Edits to a minibinder against the SD2-5 bulb-type lectin domain

The surface this binder covers combines an exposed strand edge, a cluster of phenylalanines and several polar loops. It belongs to the bulb-type lectin domain of Arabidopsis thaliana G-type lectin S-receptor-like serine/threonine-protein kinase SD2-5.

Target sequence: FGGSQMNYINNDGIFLESNNSAFGFGFVTTQDSVTLFTLSIIHKSSTKLIWSANRASPVSNSDKFVFDDNGNVVMEGTEVWRLDNSGKNASRIELRDSGNLVVVSVDGTSIWESFD

Starting binder, 88 residues: LSRREALEILRRNLERRTLDPPEEGGRIEFSPAIVTFARIIENPEAFTAREARELLSVLDSMDFSEEDKERLRELLREYIEYIEELER

Backbone model:
């Protein structure tokens, strides 16, 4: 597992942290509203967003991040972003110490990377 | 329902979520609504009444026990009344 899990509430919407604690992944509010979010990787010390799934199309309280039993990763609700991983033997999601978010197969190989 | 108790309800319900592989037939979910809940508990004055009512409307779809939903619903209604008073 390429990052520690963390208490979502205590970390202002971040639900995955890299092992070196330099990066977080989760929901970040926009400047426009306390109820609009991007799904983003943040460099914690600089507060810079290094990647966003939906930078141009923020989501609301009714949307969800979903990782399903077929390995798909979906912004459920408005469907602004998804990874279709069915049949690829996806196993886990890691946030690596480089800030790279990776979907990993059961054999340990990379299926998808945010740096790609 | 105190601020601490409300935050404990939210934290208790999130502790069972991981990014490890979900069980067959299952799925791992994170809702931005839980962030909004934590924020309105911390600072209801930062919200408009419309935003607070929007949050109330999604509560039933969230993965909480029915007891916890009722407690959070009561709290949100109190916050909405407070916010509406500030907006007058």
């Amino acid at each position: 597992f390429g990052g520690s899990q963390m208490n979502y509430i205590n970390n202002d919407g971040i639900f995955l942290e890299s092992n070196n604690s330099a990066f977080g992944f989760g929901f970040v509010t926009t400047q426009d509203s306390v109820t609009l979010f991007t799904l983003s990787i943040i460099h914690k010390s600089s507060t810079k967003l290094i990647w966003s799934a939906n930078r141009a199309s923020p989501v609301s309280n009714s949307d969800k991040f979903v990782f399903d039993d077929n390995g798909n990763v979906v912004m459920e609700g408005t469907e602004v972003w998804r990874l279709d991983n069915s049949g690829k033997n996806a196993s886990r999601i890691e946030l690596r110490d480089s800030g790279n978010l990776v979907v990993v197969s059961v054999d340990g190989t990379s299926i998808w990377e945010s740096f790609d | 329902l105190s601020r601490r108790e409300a935050l404990e309800i939210l934290r208790r319900n999130l502790e069972r979520r991981t990014l490890d592989p979900p069980e067959e037939g299952g799925r791992i979910e994170f809702s931005p609504a839980i962030v909004t809940f934590a924020r309105i508990i911390e600072n209801p004055e930062a919200f408009t009444a419309r935003e607070a009512r929007e949050l109330l409307s999604v509560l039933d779809s969230m993965d909480f026990s029915e007891e916890d939903k009722e407690r959070l619903r009561e709290l949100l209604r109190e916050y909405i009344e407070y916010i509406e008073e500030l907006e007058r």

At the start, binder Ile28 and Phe30 pair backbones with target Phe67 and Phe65, while the binder's second helix lies against target Tyr8, Phe37 and Asn61. All structures and outcomes here are computed predictions, with no experimental test behind them. Each design edits the incumbent, meaning the best binder so far.

1. The edit p.Arg17Lys changes a loop arginine that grazes target Gln5. Built from the starting design, the variant is predicted to be neither stronger nor weaker. Lys17 hydrogen-bonds to target Gln5 through its backbone, and keeping the charge probably makes this a mild swap. It is not retained.

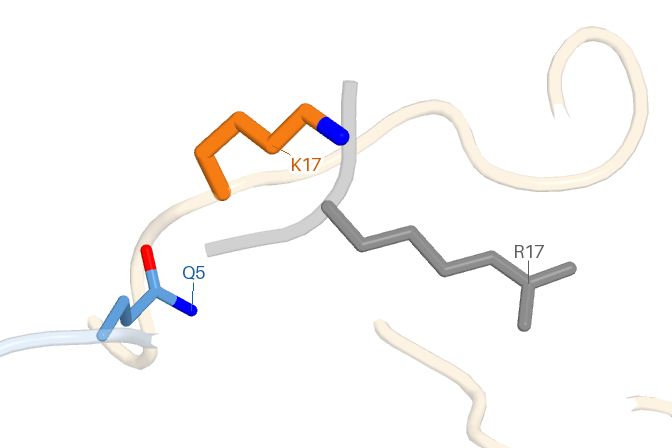
The p.Arg17Lys edit beside target Gln5, with the old side chain gray, the new one orange and target residues blue. These views use one predicted model apiece and draw its polar contacts as dashes; the text counts only contacts that most of the models share.

2. The edits p.Ile34Met and p.Phe47Tyr change a second-helix residue against target Tyr8 and a loop residue against target Val34. The modelled complex is likely tighter than the incumbent's. Both keep their partners, while Met34 adds target Ile9 and Tyr47 adds target Thr35. Longer reach may help at either site, and both edits carry forward.

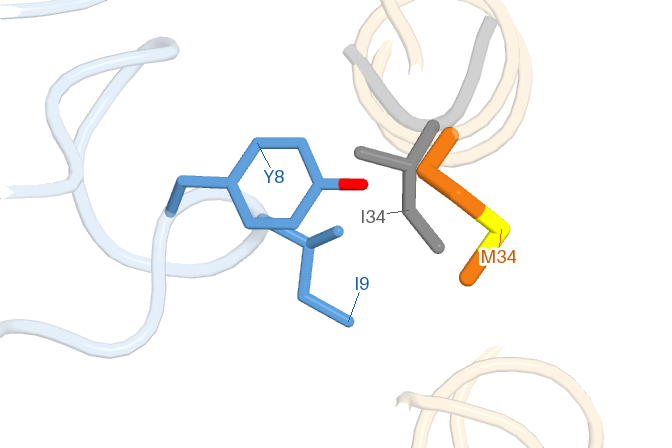
The p.Ile34Met edit with target Tyr8 and Ile9.

3. Here p.Arg17Lys, where the backbone bonds to target Gln5, accompanies p.Glu24Ser, at a loop position brushing target Asp69. Predicted affinity matches the incumbent, which stays. Lys17 has no steady partner and Ser24 remains marginal, suggesting that neither side chain matters much in this pose.

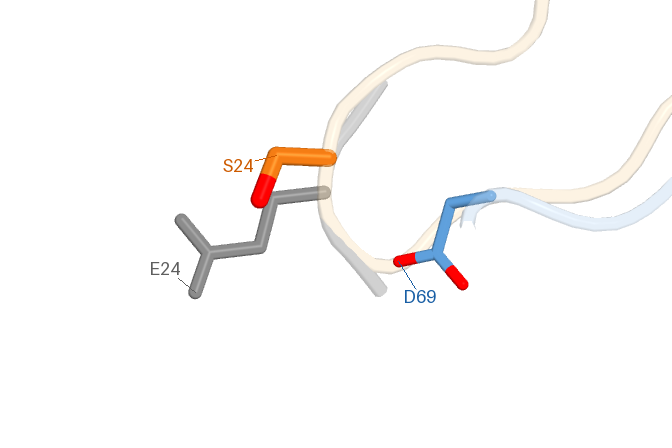
The p.Glu24Ser edit with target Asp69.

4. In the second helix, p.Arg39Asn replaces an arginine that salt-bridges target Asp12 and bonds to its backbone. Introducing it raises predicted affinity, making this the incumbent. Asn39 only skims the target, but the binder shifts: its Arg11 now bridges to target Asp12, and its Leu14 moves from target Tyr8 and Ile9 to Asp12 and Phe15. The benefit probably comes from this reseating.

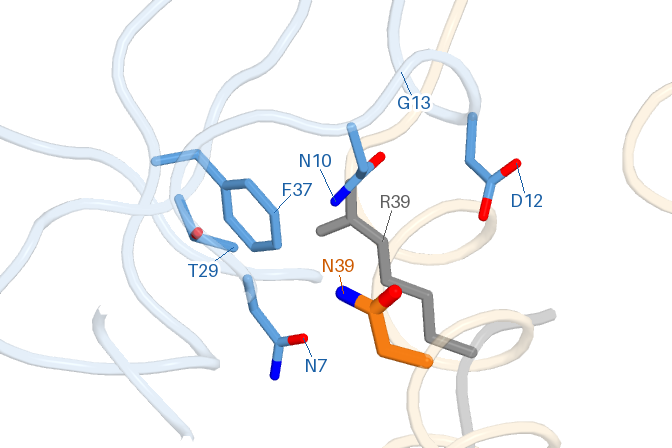
The p.Arg39Asn edit with target Asn10, Asp12 and Thr29.

5. The edit p.Leu14Ile alters a loop residue against target Asp12, Ile14 and Phe15, while p.Asn39Arg replaces the lightly engaged asparagine. Their predicted effect on binding is negative, so both are dropped. Arg39 regains its salt bridge, and binder Ile14 sits on target Tyr8 and Ile9. Either edit could drive this apparent return toward the earlier pose.

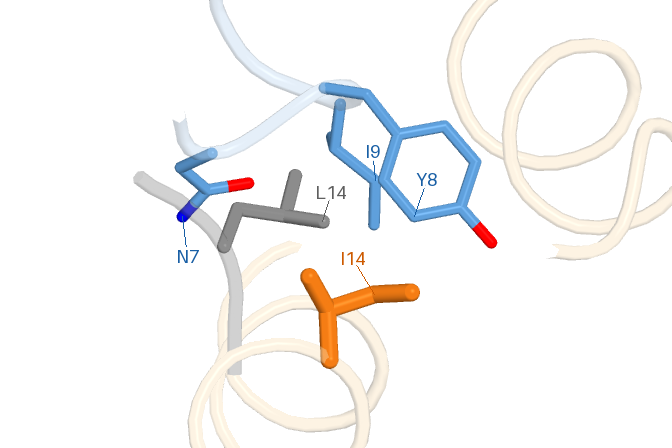
The p.Leu14Ile edit with target Tyr8 and Ile9, the old binder overlaid on the new pose.

6. The edit p.Leu19Phe changes a loop leucine nestled among target Phe15, Leu16, Phe65, Phe67 and Ile93, and p.Pro32Asp changes a second-helix proline against target Phe27, Phe37 and Ser60. Predicted affinity sinks far below the incumbent. No reliable pose emerges, so contacts cannot explain it, though crowding by the ring or a charge among aromatics is plausible.

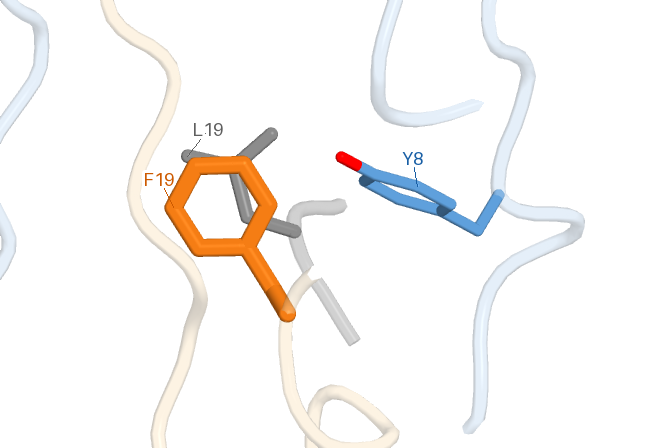
The p.Leu19Phe edit with target Tyr8, the old binder overlaid on the new pose.

7. On the binder's strand, p.Phe30Ile replaces a ring resting on target Phe15 and Phe65. This variant is predicted to bind more weakly than the incumbent. Ile30 keeps those contacts and the strand pairing, but binder Arg11 and Leu14 lose target Asp12. Branching close to the backbone may disturb how the binder sits.

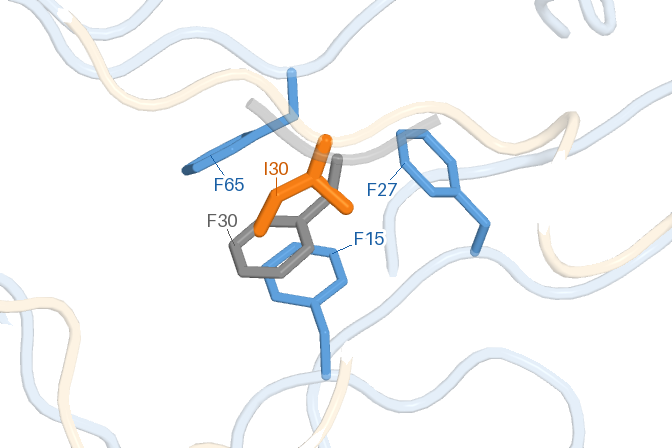
The p.Phe30Ile edit with target Phe15, Phe27 and Phe65.

8. This design pairs p.Pro22Glu, at a loop proline against target Phe67, Asp68 and Asp69, with p.Asn39Arg, near target Asp12. The modelled complex is likely far looser than the incumbent's. Glu22 has no stable contact, and Arg39 takes target Asp12 from binder Arg11 as the pose shifts. Repulsion between the glutamate and the target's aspartates may contribute, but neither edit is isolated.

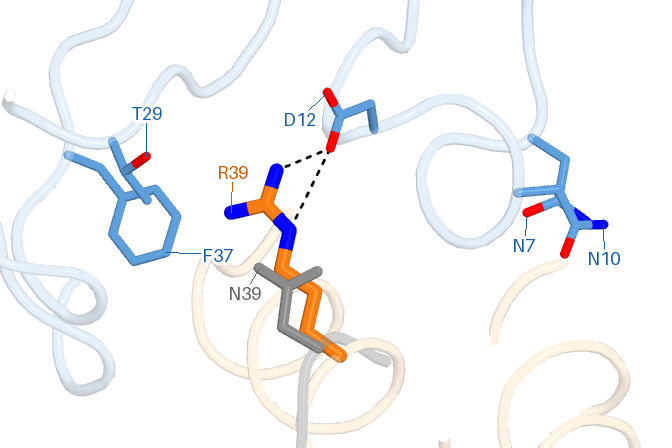
The p.Asn39Arg edit with target Asn10, Asp12 and Thr29.

9. The edits p.Arg17Asn and p.Pro22Ser replace an arginine now against target Asn19 and that same proline. Computed affinity matches the incumbent, which stays. Asn17 bonds to the backbone of target Glu17, and Ser22 disengages. Binder Pro21 takes over target Phe67, Asp68 and Asp69, which probably compensates.

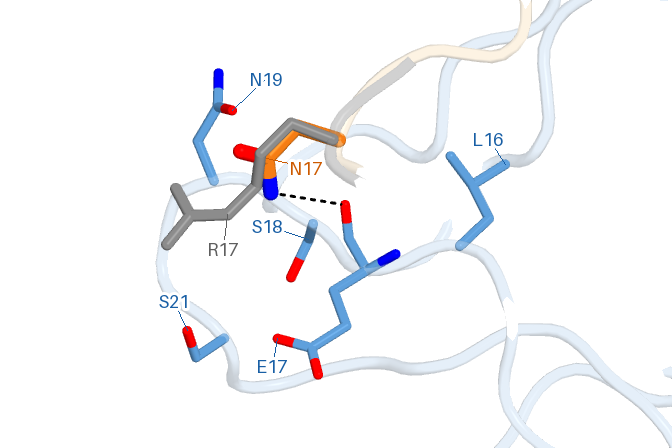
The p.Arg17Asn edit with target Glu17 and Asn19.

10. Here p.Pro22Lys changes that proline again, and p.Phe30Leu changes the ring on target Phe15 and Phe65. Introducing them keeps predicted affinity about level, and neither is retained. Lys22 makes little contact, binder Pro21 again fills in, and Leu30 preserves the packing. Leucine branches farther out than isoleucine, which may suit this site.

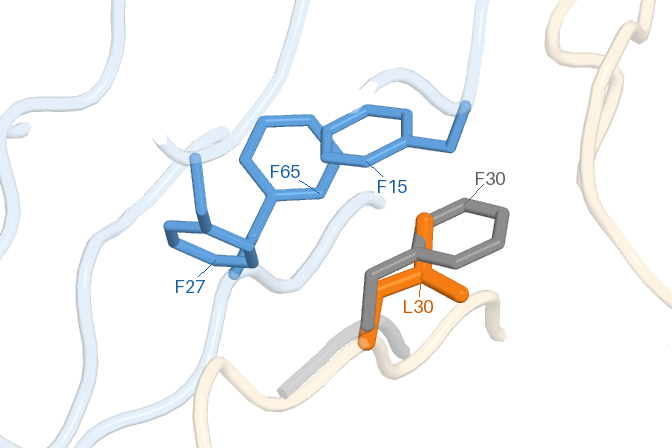
The p.Phe30Leu edit with target Phe15, Phe27 and Phe65.

11. The loop edits p.Asp20Trp and p.Pro22Leu replace an aspartate skimming target Phe67, Ser91 and Arg92 and the proline on target Phe67 to Asp69. Their computed effect on binding is negative, so both are dropped. Trp20 packs broadly, including on target Leu16, Arg92 and Ile93, and Leu22 pairs backbones with target Ser91. However, the pose shifts and binder Leu14 leaves target Asp12 and Phe15, perhaps outweighing the local gains.

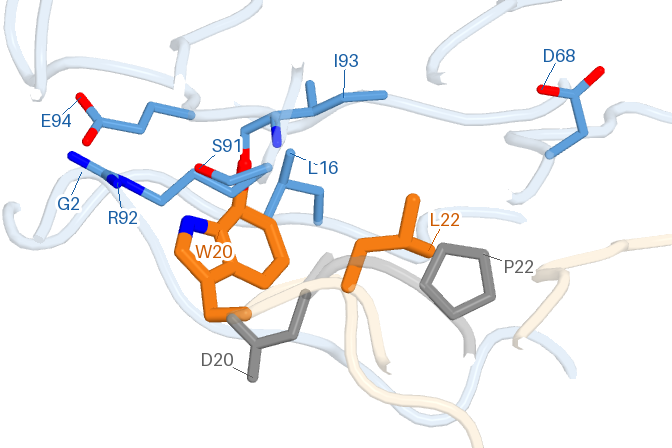
The p.Asp20Trp and p.Pro22Leu edits with target Leu16, Ser91, Arg92 and Ile93.

12. The edit p.Glu15Trp replaces a loop glutamate that salt-bridges target Lys44 but lies near target Glu17, and p.Thr18Asp replaces a threonine against target Arg92. Predicted affinity probably stays level, and the incumbent remains. Trp15 lies against target Asn11, Glu17 and Lys44, while Asp18 bridges to target Arg92. The gains may simply offset the lost salt bridge and backbone bond at binder position 15.

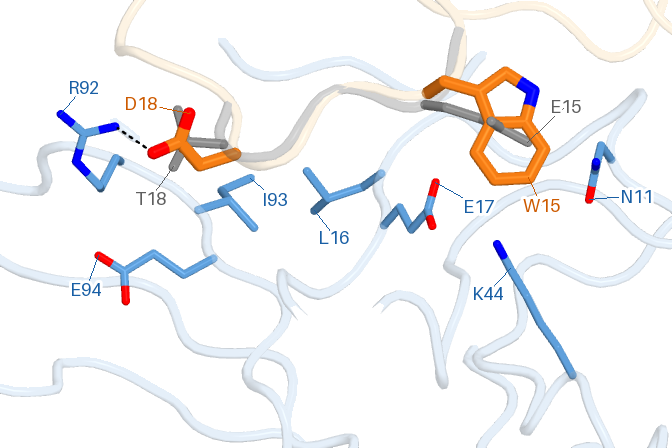
The p.Glu15Trp and p.Thr18Asp edits with target Glu17, Lys44 and Arg92.

13. The edit p.Arg16Trp changes a loop residue that pairs backbones with target Phe15 and Glu17. Against the incumbent, this is predicted to be the weaker binder. Trp16 loses those bonds and hardly meets the target, suggesting that a bulky ring can spoil even a contact made by the backbone.

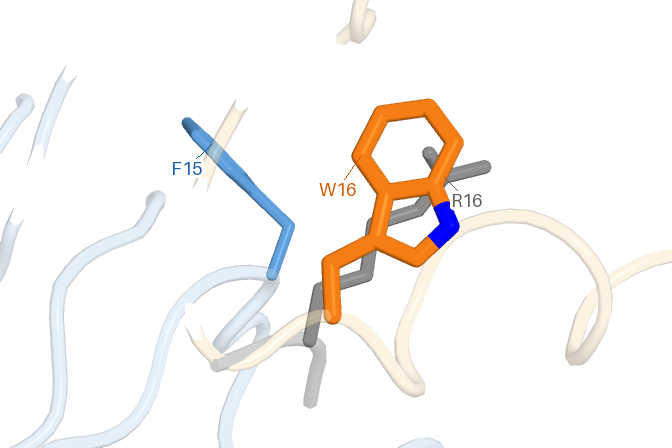
The p.Arg16Trp edit with target Phe15.

14. The edits p.Leu14Tyr and p.Pro32His change the leucine on target Asp12, Ile14 and Phe15 and the proline on target Phe27, Phe37 and Ser60. The modelled complex is likely looser than the incumbent's. Tyr14 trades target Asp12 for a hydrogen bond to target Glu17, His32 loses target Ser60, and the loop's backbone pairing slips. Either larger side chain could be responsible.

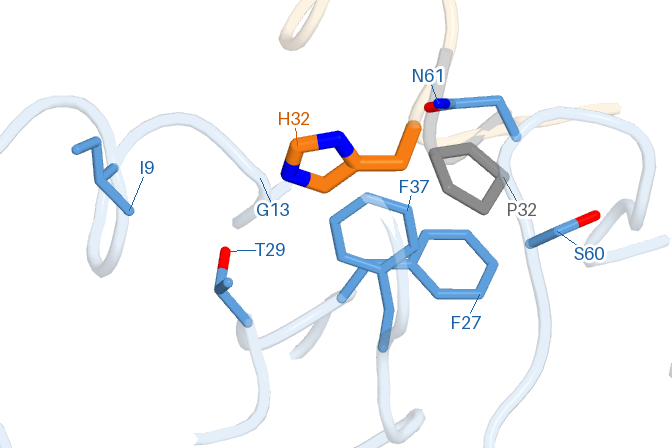
The p.Pro32His edit with target Phe27, Phe37 and Ser60.

15. Alone, p.Leu14Phe replaces that same leucine on target Asp12, Ile14 and Phe15. Predicted affinity decreases sharply relative to the incumbent. The pose shifts, Phe14 lands on target Met6 through Ile9, and binder Arg11 loses its salt bridge. The leucine's niche apparently accommodates a rigid ring poorly.

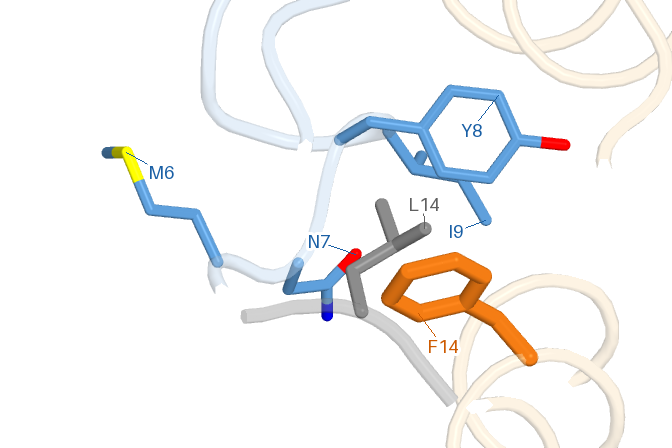
The p.Leu14Phe edit with target Met6 through Ile9, the old binder overlaid on the new pose.

16. The edit p.Glu15Asn replaces the glutamate near target Glu17 and Lys44, and p.Asp20Glu lengthens the aspartate skimming target Arg92. Introducing them raises predicted affinity, and both carry forward. Asn15 keeps the backbone bond to target Ile14 while shedding both the salt bridge and the like-charge contact, and Glu20 stays peripheral. Relief of repulsion is a plausible reason, although the edits are not separated.

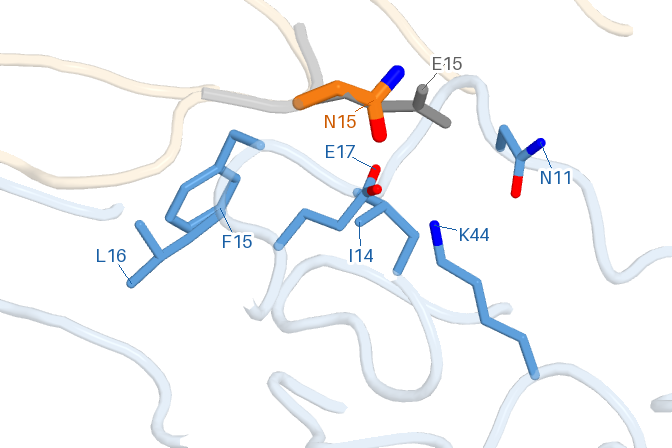
The p.Glu15Asn edit with target Ile14, Glu17 and Lys44.

17. In the second helix, p.Ala38Ile enlarges a residue against target Asp12. Its predicted effect on binding is neutral, and it is not kept. Ile38 touches the same aspartate, which probably offers extra hydrocarbon little to pack against.

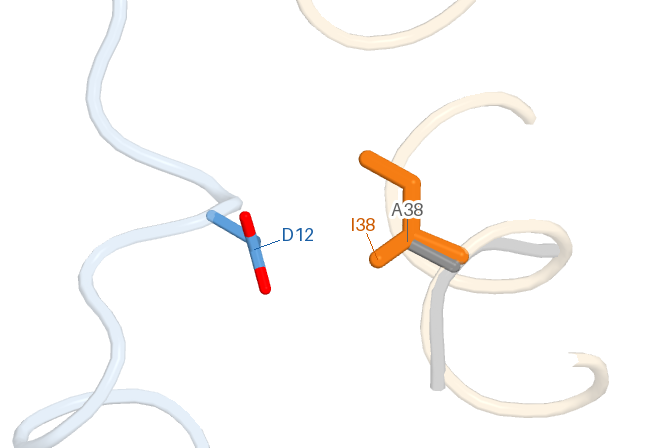
The p.Ala38Ile edit with target Asp12.

18. The edit p.Phe30Trp enlarges the strand's ring on target Phe15 and Phe65. Computed affinity probably stays level with the incumbent, which remains. Trp30 keeps the same partners and backbone pairing, so the site seems to accept extra bulk without rewarding it.

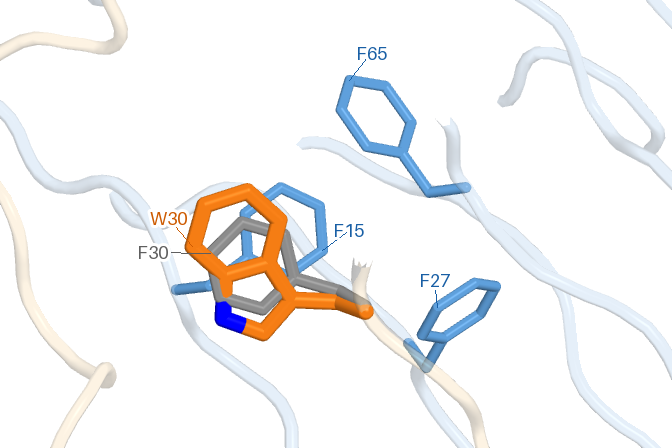
The p.Phe30Trp edit with target Phe15, Phe27 and Phe65.

19. Here p.Arg17Lys changes an arginine that now salt-bridges target Glu17 and bonds to target Ser18 and Ser21, while p.Asn39Arg changes an asparagine bonded to target Asn10. The variant is predicted to be neither stronger nor weaker than the incumbent, and is not kept. Lys17 preserves the arginine's contacts. Arg39 bridges to target Asp12 as binder Arg11 lets go, possibly an even trade in this background.

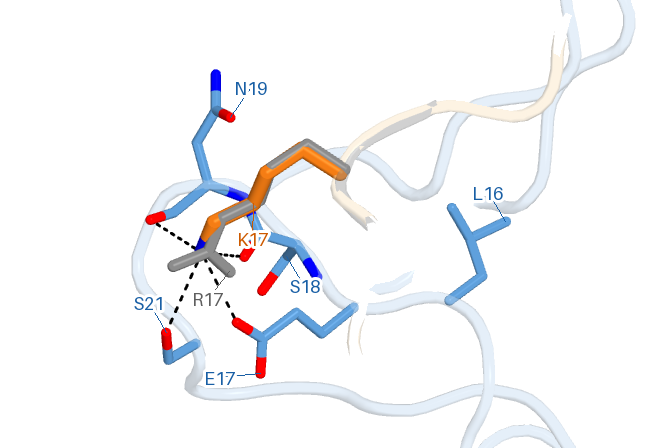
The p.Arg17Lys edit with target Glu17, Ser18, Asn19 and Ser21.

The best overall is design 16, carrying p.Glu15Asn, p.Asp20Glu, p.Ile34Met, p.Arg39Asn and p.Phe47Tyr. It is predicted to bind far better than the start, with a confidently modelled interface.

Final binder: LSRREALEILRRNLNRRTLEPPEEGGRIEFSPAMVTFANIIENPEAYTAREARELLSVLDSMDFSEEDKERLRELLREYIEYIEELER

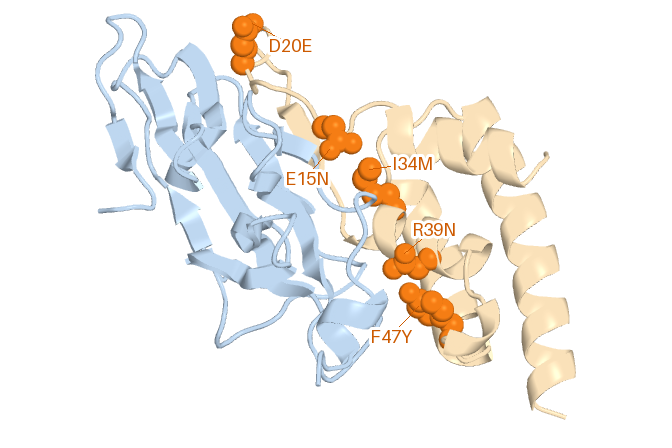
The final complex, with the target pale blue, the binder pale orange and side chains that differ from the start as orange spheres.

The predictions favor a binder that pairs backbones with this target in two places: binder Ile28 and Phe30 along target Phe67 and Phe65, and binder Asn15 and Arg16 along target Ile14, Phe15 and Glu17. Hydrophobic packing supports both. On the binder, that means leucine at 14 and phenylalanine at 30, where tryptophan and apparently leucine also fit. Binder Leu19 and Pro32 cover target phenylalanines and look worth keeping, although they are changed only in paired edits.

Around that core, the favored binder has a neutral polar residue at 15 and a positive one at 17, both near target Glu17. Met34 with Tyr47 is supported only as a pair, as is Asn15 with Glu20. Asparagine at 39 appears to encourage the pose in which binder Arg11 and Leu14 meet target Asp12, though arginine is tolerated alongside Lys17 in the final background.

The predictions disfavor phenylalanine at binder position 14, tryptophan at 16 and isoleucine at 30, and less certainly an acid at 22 or 32. They also argue against buying new local contacts at the cost of pulling the binder's loop away from target Asp12 through Phe15.